Side-chain swaps in a nanobody against a GIY-YIG nuclease superfamily protein

The target, a GIY-YIG nuclease superfamily protein from Bacteroidota: MFTVYILYSHKFNQIYIGYTSDLPNRFLSHNELATKGHTIKYRPWVIAYTEEYQSKTEAIKRENYLKSTQGRKFARDIIQEKFDSPDG

The starting nanobody: QVQLQESGGGLVQAGGSLRLSCTTSGFDSDNGTISWFRQAPGEEREFVGRILIIFSLTRYADSVKGRFTISRDNAKNTFYLQMNSLKTEDTAVYYCAAEDYLTEKRYWGQGTQVTVSS

Here is the predicted structure of the unmutated complex.
Amino acid sequence: MFTVYILYSHKFNQIYIGYTSDLPNRFLSHNELATKGHTIKYRPWVIAYTEEYQSKTEAIKRENYLKSTQGRKFARDIIQEKFDSPDG
Amino acid sequence: QVQLQESGGGLVQAGGSLRLSCTTSGFDSDNGTISWFRQAPGEEREFVGRILIIFSLTRYADSVKGRFTISRDNAKNTFYLQMNSLKTEDTAVYYCAAEDYLTEKRYWGQGTQVTVSS
């Protein structure tokens, strides 16, 4: 089972798109444990969206689409709908 | 307003067990954590363990792994720290803390004293 996911950083208004076979531990790595990589600059993250696939190949294909111009618009539309304003 | 209240502290003999509770009010975020910290007199506050709420994923300081367990009761907005095989070195004031990843706000309880005697 593979999960394609979108993370959102409200503080920095950033998104991250990835896939994993172990979303809980991957998310913990993004938000807490990793010491290098792009996502540590924009902590903290929340999960905005997930899709599940039986095949790694299909998960990669979906991840690649989400990183395209059309895919990023889809991701931003989800973010706008789900997280409608900055917190005070 | 978010509020946290610890309870369940007390005096216990070494080798014994104790369960602390952290009751939350106004904090109901799947995008956050509940953490336990402890502080002995004259020492800095020390991380004990954390639960990542959305996945119920826990992690612990090395000094307490295998002895302490964090769990929750969703119906009562309560998180627990089960402490087994207690040692005199576990004597401290224990605090729970909540962090909301979306807002970046962090909230602390008042603390509860745990005293482990030999």

Numbering runs sequentially along each chain, without an antibody scheme. The site joins a helical stretch of the target, including L23, P24, F27, L28 and the acidic E32, to strand residues V46 and I47, loop residues H10, K11 and P44, and F83 from another helix. All three of the nanobody's binding loops, CDR1 to CDR3, reach this surface.

Structures and binding effects alike are computed, not measured. Each trial makes one swap in the parent, the best design so far, and is compared with it.

Trial 1 swaps N to F at position 31 in CDR1, where the asparagine rests against target V46. The predicted effect is strongly negative. The variant cannot be placed reliably on the target, perhaps because the ring is too bulky beside this strand.

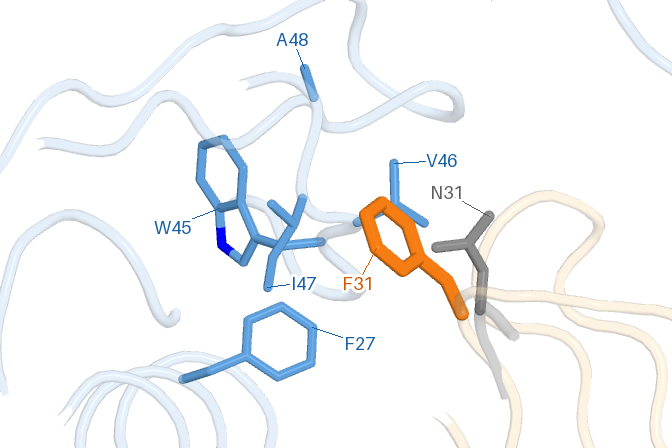
N to F at position 31, overlaid on the parent's pose, with the old side chain gray, the new one orange, and target residues including V46 and I47 blue. Dashes in these pictures mark polar contacts in a single prediction; only those that persist from model to model count as bonds in the text.

Trial 2 changes L to I at position 52, a CDR2 residue touching target F27. The prediction is essentially unchanged, and the parent stays. Isoleucine reaches both F27 and L28 of the target, while binder Y101 loses its hydrogen bond to target E32, so the two changes may cancel.

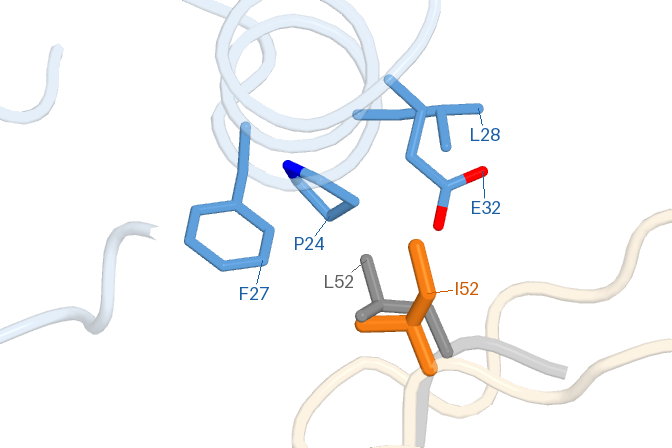
L to I at position 52, with target P24, F27, L28 and E32.

In trial 3 the swap is G to S at position 32 in CDR1, which has no consistent target contact. A large predicted loss follows, with no dependable binding pose. Contacts do not explain it, though the loop may need a backbone shape that glycine adopts more easily.

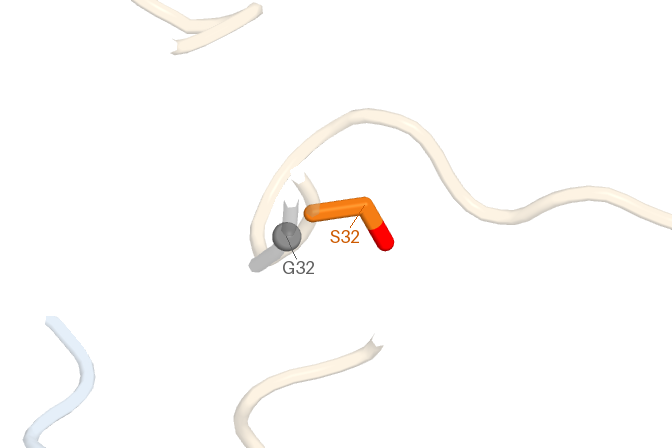
G to S at position 32 of the binder.

Trial 4 tests L to N at position 102 in CDR3. The leucine lies against target H10, V46 and F83, with a backbone hydrogen bond to H10. The predicted loss is large, and the placement becomes uncertain. A polar amide probably suits these mostly nonpolar neighbors poorly.

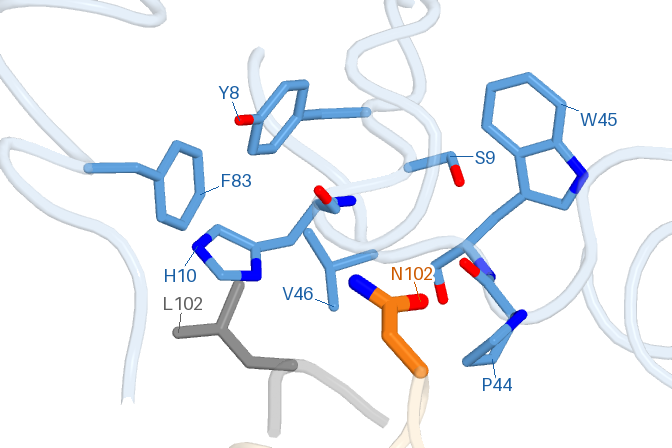
L to N at position 102, overlaid on the parent's pose near target H10, V46 and F83.

Trial 5 swaps R to K at position 59 in CDR2, where arginine forms a salt bridge with target E32 and touches target L33. The predicted effect is negative, and no clear pose emerges. Lysine keeps the charge, so arginine's longer reach or broader hydrogen bonding may matter.

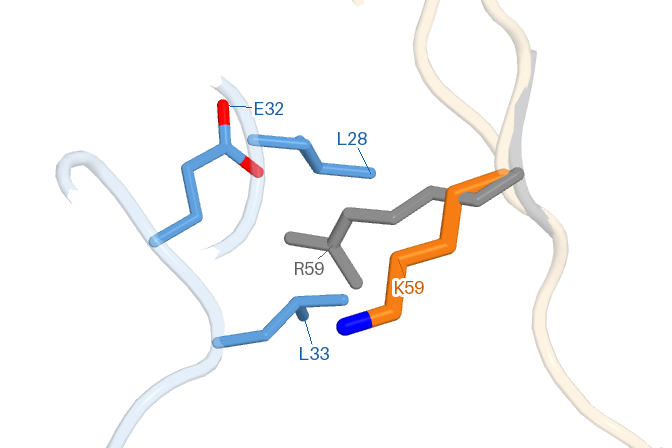
R to K at position 59, overlaid on the parent's pose near target L28, E32 and L33.

Trial 6 changes F to G at position 55, a CDR2 ring nestled among target L23, P24, F27 and I47. The result is a heavy predicted loss. The complex is no longer modelled with confidence, plausibly because glycine leaves this hydrophobic patch uncovered and loosens the loop.

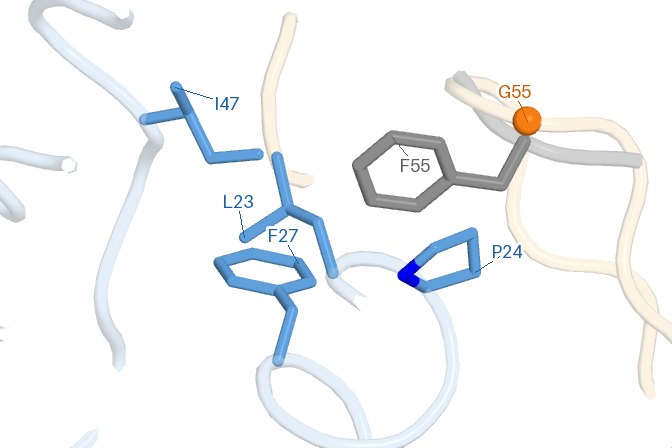
F to G at position 55, overlaid on the parent's pose near target L23, P24, F27 and I47.

Trial 7 tries F to Y at position 55, adding a hydroxyl to the ring that covers that same patch. The predicted effect is sharply negative, leaving no trustworthy pose. The hydroxyl may lack room or a hydrogen-bonding partner among these nonpolar side chains.

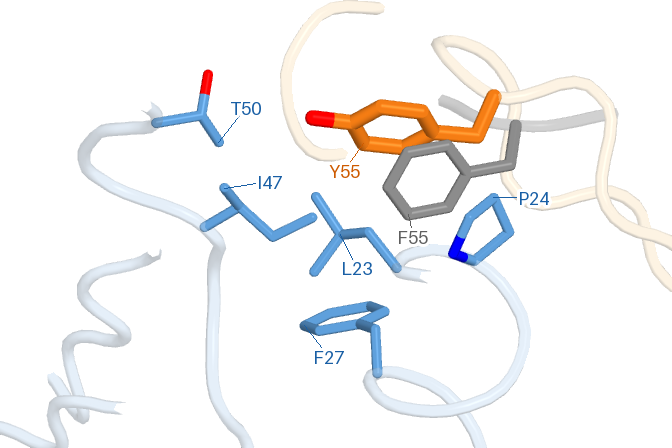
F to Y at position 55, with target L23, P24, F27, I47 and T50.

Trial 8 swaps T to H at position 103, a CDR3 residue without a stable target contact. The predicted effect is about neutral, so the parent is kept. Histidine finds no lasting partner either. Binder E104 trades its salt bridge with target K11 for a hydrogen bond to that residue's backbone, and binder Y101 loses contact with target F27, apparently at little net cost.

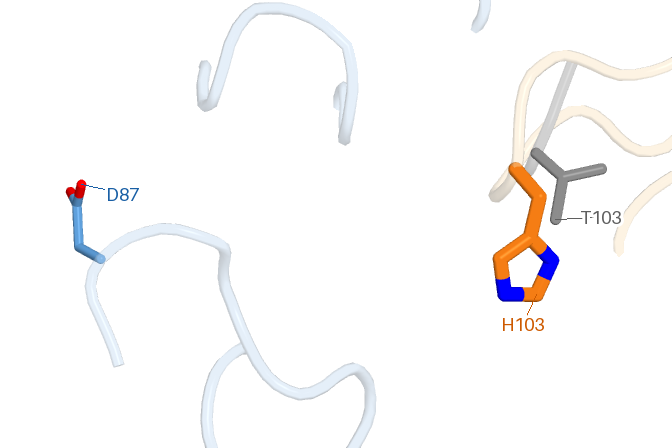
T to H at position 103, with target D87.

In trial 9 the swap is L to F at position 102, the leucine that meets target H10, V46 and F83. It brings a large predicted loss and an unresolved pose. Phenylalanine is also hydrophobic, which suggests that size and shape matter here too.

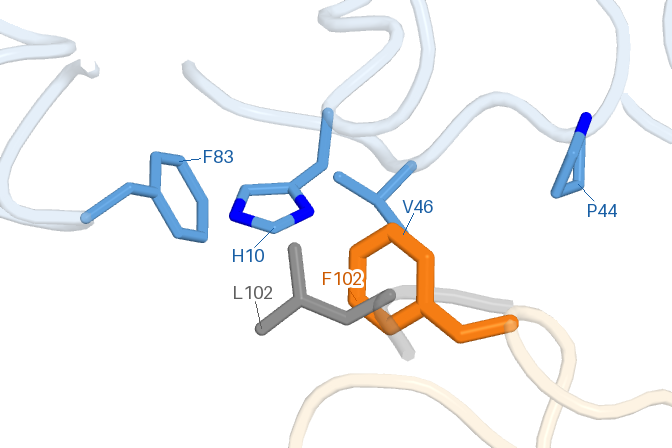
L to F at position 102, with target H10, P44, V46 and F83.

Trial 10 tests L to A at position 102, shortening the side chain that makes those same contacts. Again the predicted loss is large, with no reliable placement. A methyl group is probably too small to span target H10, V46 and F83.

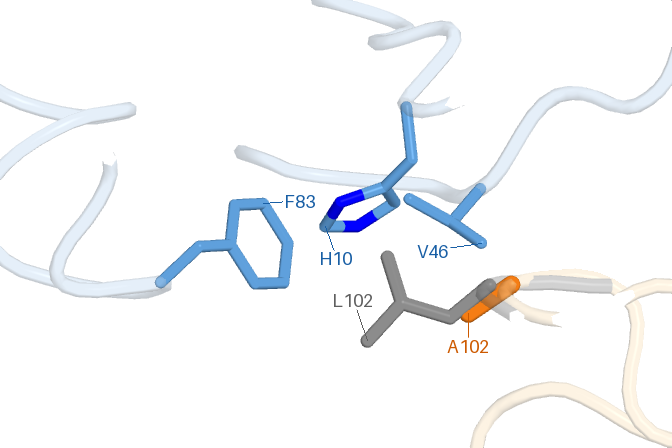
L to A at position 102, with target H10, V46 and F83.

Trial 11 changes E to D at position 104 in CDR3. The glutamate touches target K11 and P44 and forms a salt bridge with the lysine. The predicted effect is positive, and this variant becomes the parent. Aspartate makes the same contacts, so they do not explain the gain, although a shorter acid may give up less freedom in holding the bridge.

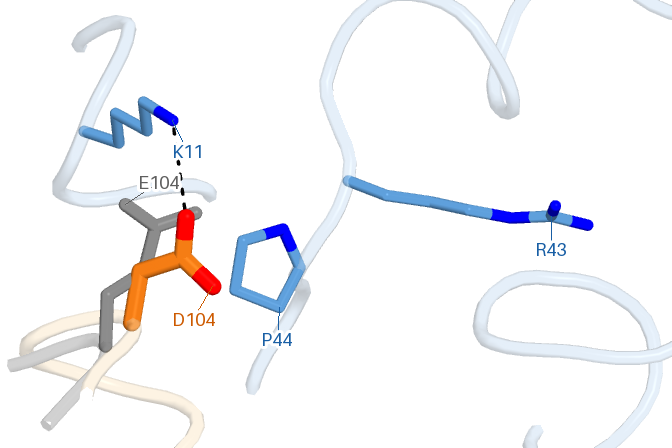
E to D at position 104, with target K11, R43 and P44.

Trial 12 swaps Y to L at position 101 in CDR3. The tyrosine lies against the target's F27, N31 and P44 and hydrogen-bonds to its E32. A steep predicted loss results, and the pose is uncertain. Leucine offers neither the broad ring nor the hydroxyl, and either could matter.

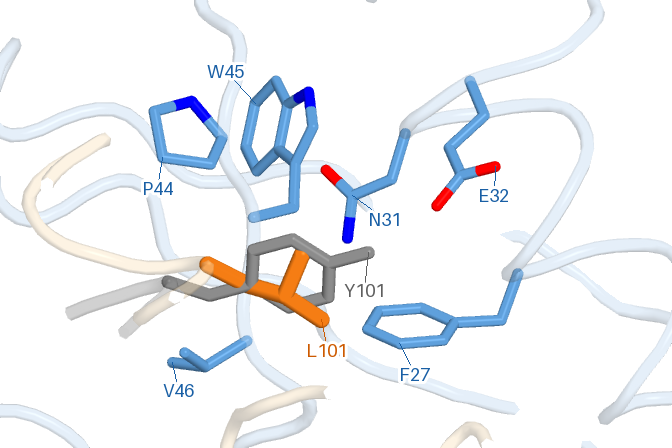
Y to L at position 101, overlaid on the parent's pose near target F27, N31, E32 and P44.

Trial 13 tries R to K at position 106, a CDR3 residue with no persistent target contact. There is a predicted gain, and K106 joins D104 in the parent. Lysine makes no steady contact either, so the interface offers no explanation.

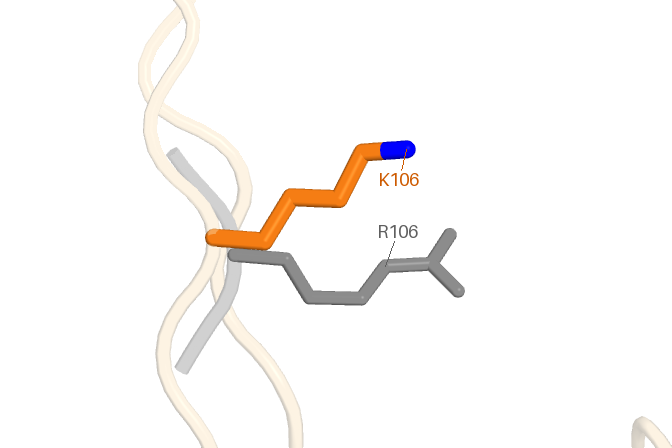
R to K at position 106 of the binder.

Trial 14 repeats F to Y at position 55 in the updated parent, where the ring still meets target L23, P24, F27 and I47. The predicted effect is once more strongly negative, with no settled pose. The CDR3 swaps apparently do nothing to help this patch accept a hydroxyl.

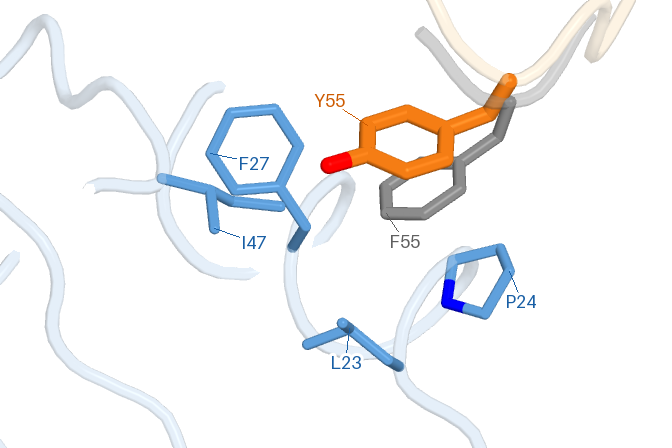
F to Y at position 55, overlaid on the parent's pose near target L23, P24, F27 and I47.

Trial 15 changes T to H at position 33 in CDR1, where threonine only grazes target E32. The swap gives a large predicted loss. Histidine's contact with E32 is just as marginal, which leaves the result unexplained, though the larger ring might crowd the binder's own loops.

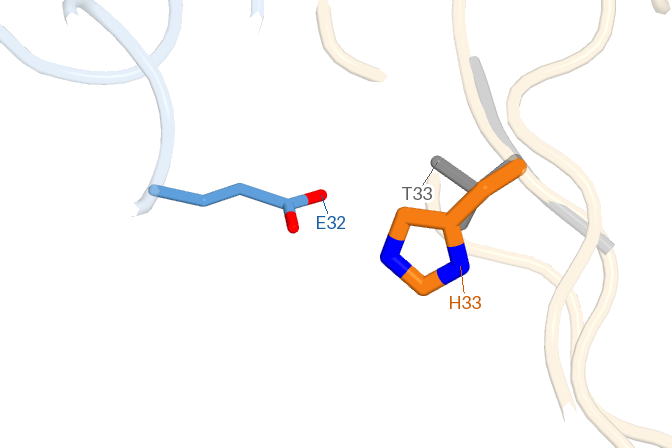
T to H at position 33, with target E32.

Trial 16 tests Y to E at position 101, replacing the tyrosine that touches target F27, N31 and P44 and bonds to target E32. The predicted effect is strongly negative, and the binder has no clear placement. As with leucine, losing the ring and hydroxyl is a likely cause, and repulsion from E32 may add to it.

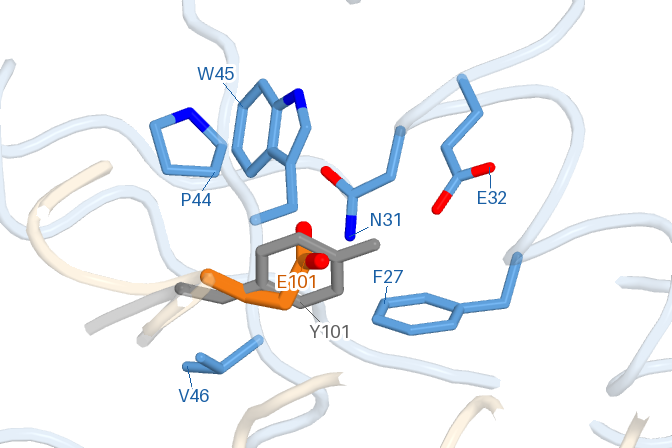
Y to E at position 101, overlaid on the parent's pose near target F27, N31, E32 and P44.

In trial 17 the swap is F to I at position 55, the ring against target L23, P24, F27 and I47. The predicted loss is large, with no dependable pose. Alongside glycine and tyrosine, this suggests that the patch prefers a side chain that is large, flat and wholly nonpolar.

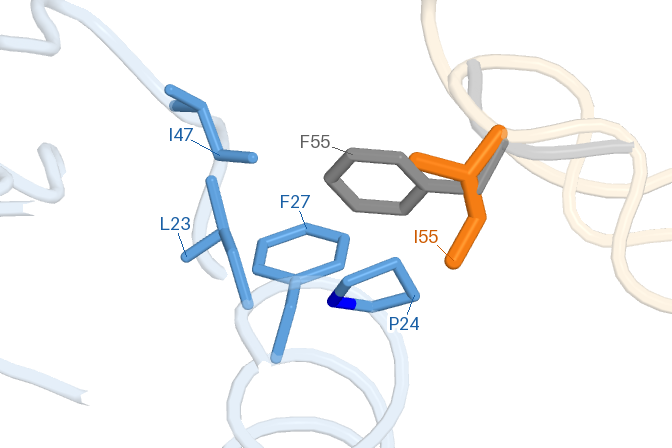
F to I at position 55, overlaid on the parent's pose near target L23, P24, F27 and I47.

Trial 18 swaps N to Q at position 31, the binder asparagine beside target V46. The predicted effect is positive, and the swap is kept. Glutamine retains that contact, touches target I47 and hydrogen-bonds to its backbone. The extra methylene probably brings the amide within reach of the strand, allowing a bond that phenylalanine's ring cannot make.

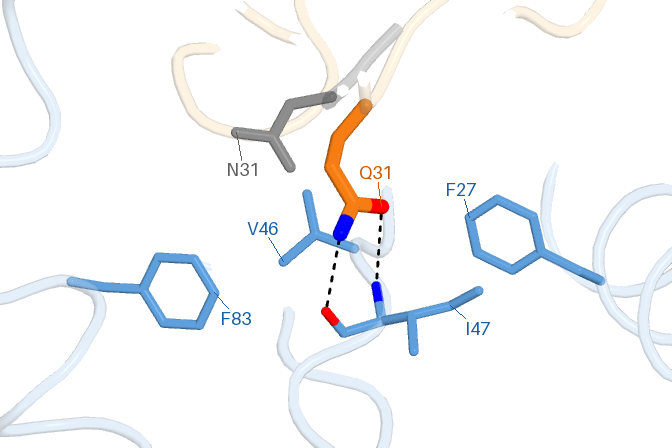
N to Q at position 31, with target F27, V46, I47 and F83.

The best design overall carries Q31, D104 and K106. It shows a large predicted gain over the start, and its interface is modelled with confidence.

Its sequence: QVQLQESGGGLVQAGGSLRLSCTTSGFDSDQGTISWFRQAPGEEREFVGRILIIFSLTRYADSVKGRFTISRDNAKNTFYLQMNSLKTEDTAVYYCAAEDYLTDKKYWGQGTQVTVSS

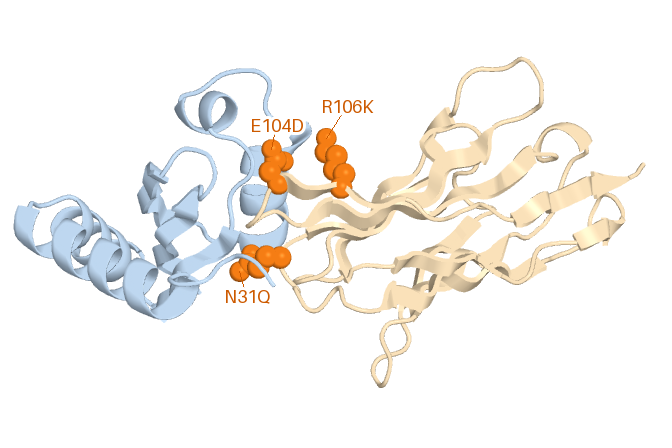
The whole final complex, with the target pale blue, the binder pale orange and the side chains that differ from the start as orange spheres.

Against this target, the predictions favor a closely fitted core of binder F55, Y101 and L102. Position 55 wants a plain aromatic ring over target L23, P24, F27 and I47. Position 101 wants tyrosine, which lies against target F27, N31 and P44 and hydrogen-bonds to E32. Position 102 wants a medium aliphatic side chain among target Y8, H10, V46 and F83. Binder L52, I54 and L57 extend the nonpolar cover along the helix, with isoleucine tolerated at 52.

Around that core, the predictions favor polar groups of suitable length: arginines at 50 and 59 for target E32, aspartate at 104 for target K11, and glutamine at 31 for the backbone of target I47. Lysine is preferred at 106 for reasons that remain unclear. They argue against shrinking, enlarging or adding polarity to the core residues, and against phenylalanine at 31 or lysine at 59. Binder G32 and T33 are also best kept, since even residues with little target contact can carry a large predicted cost when swapped.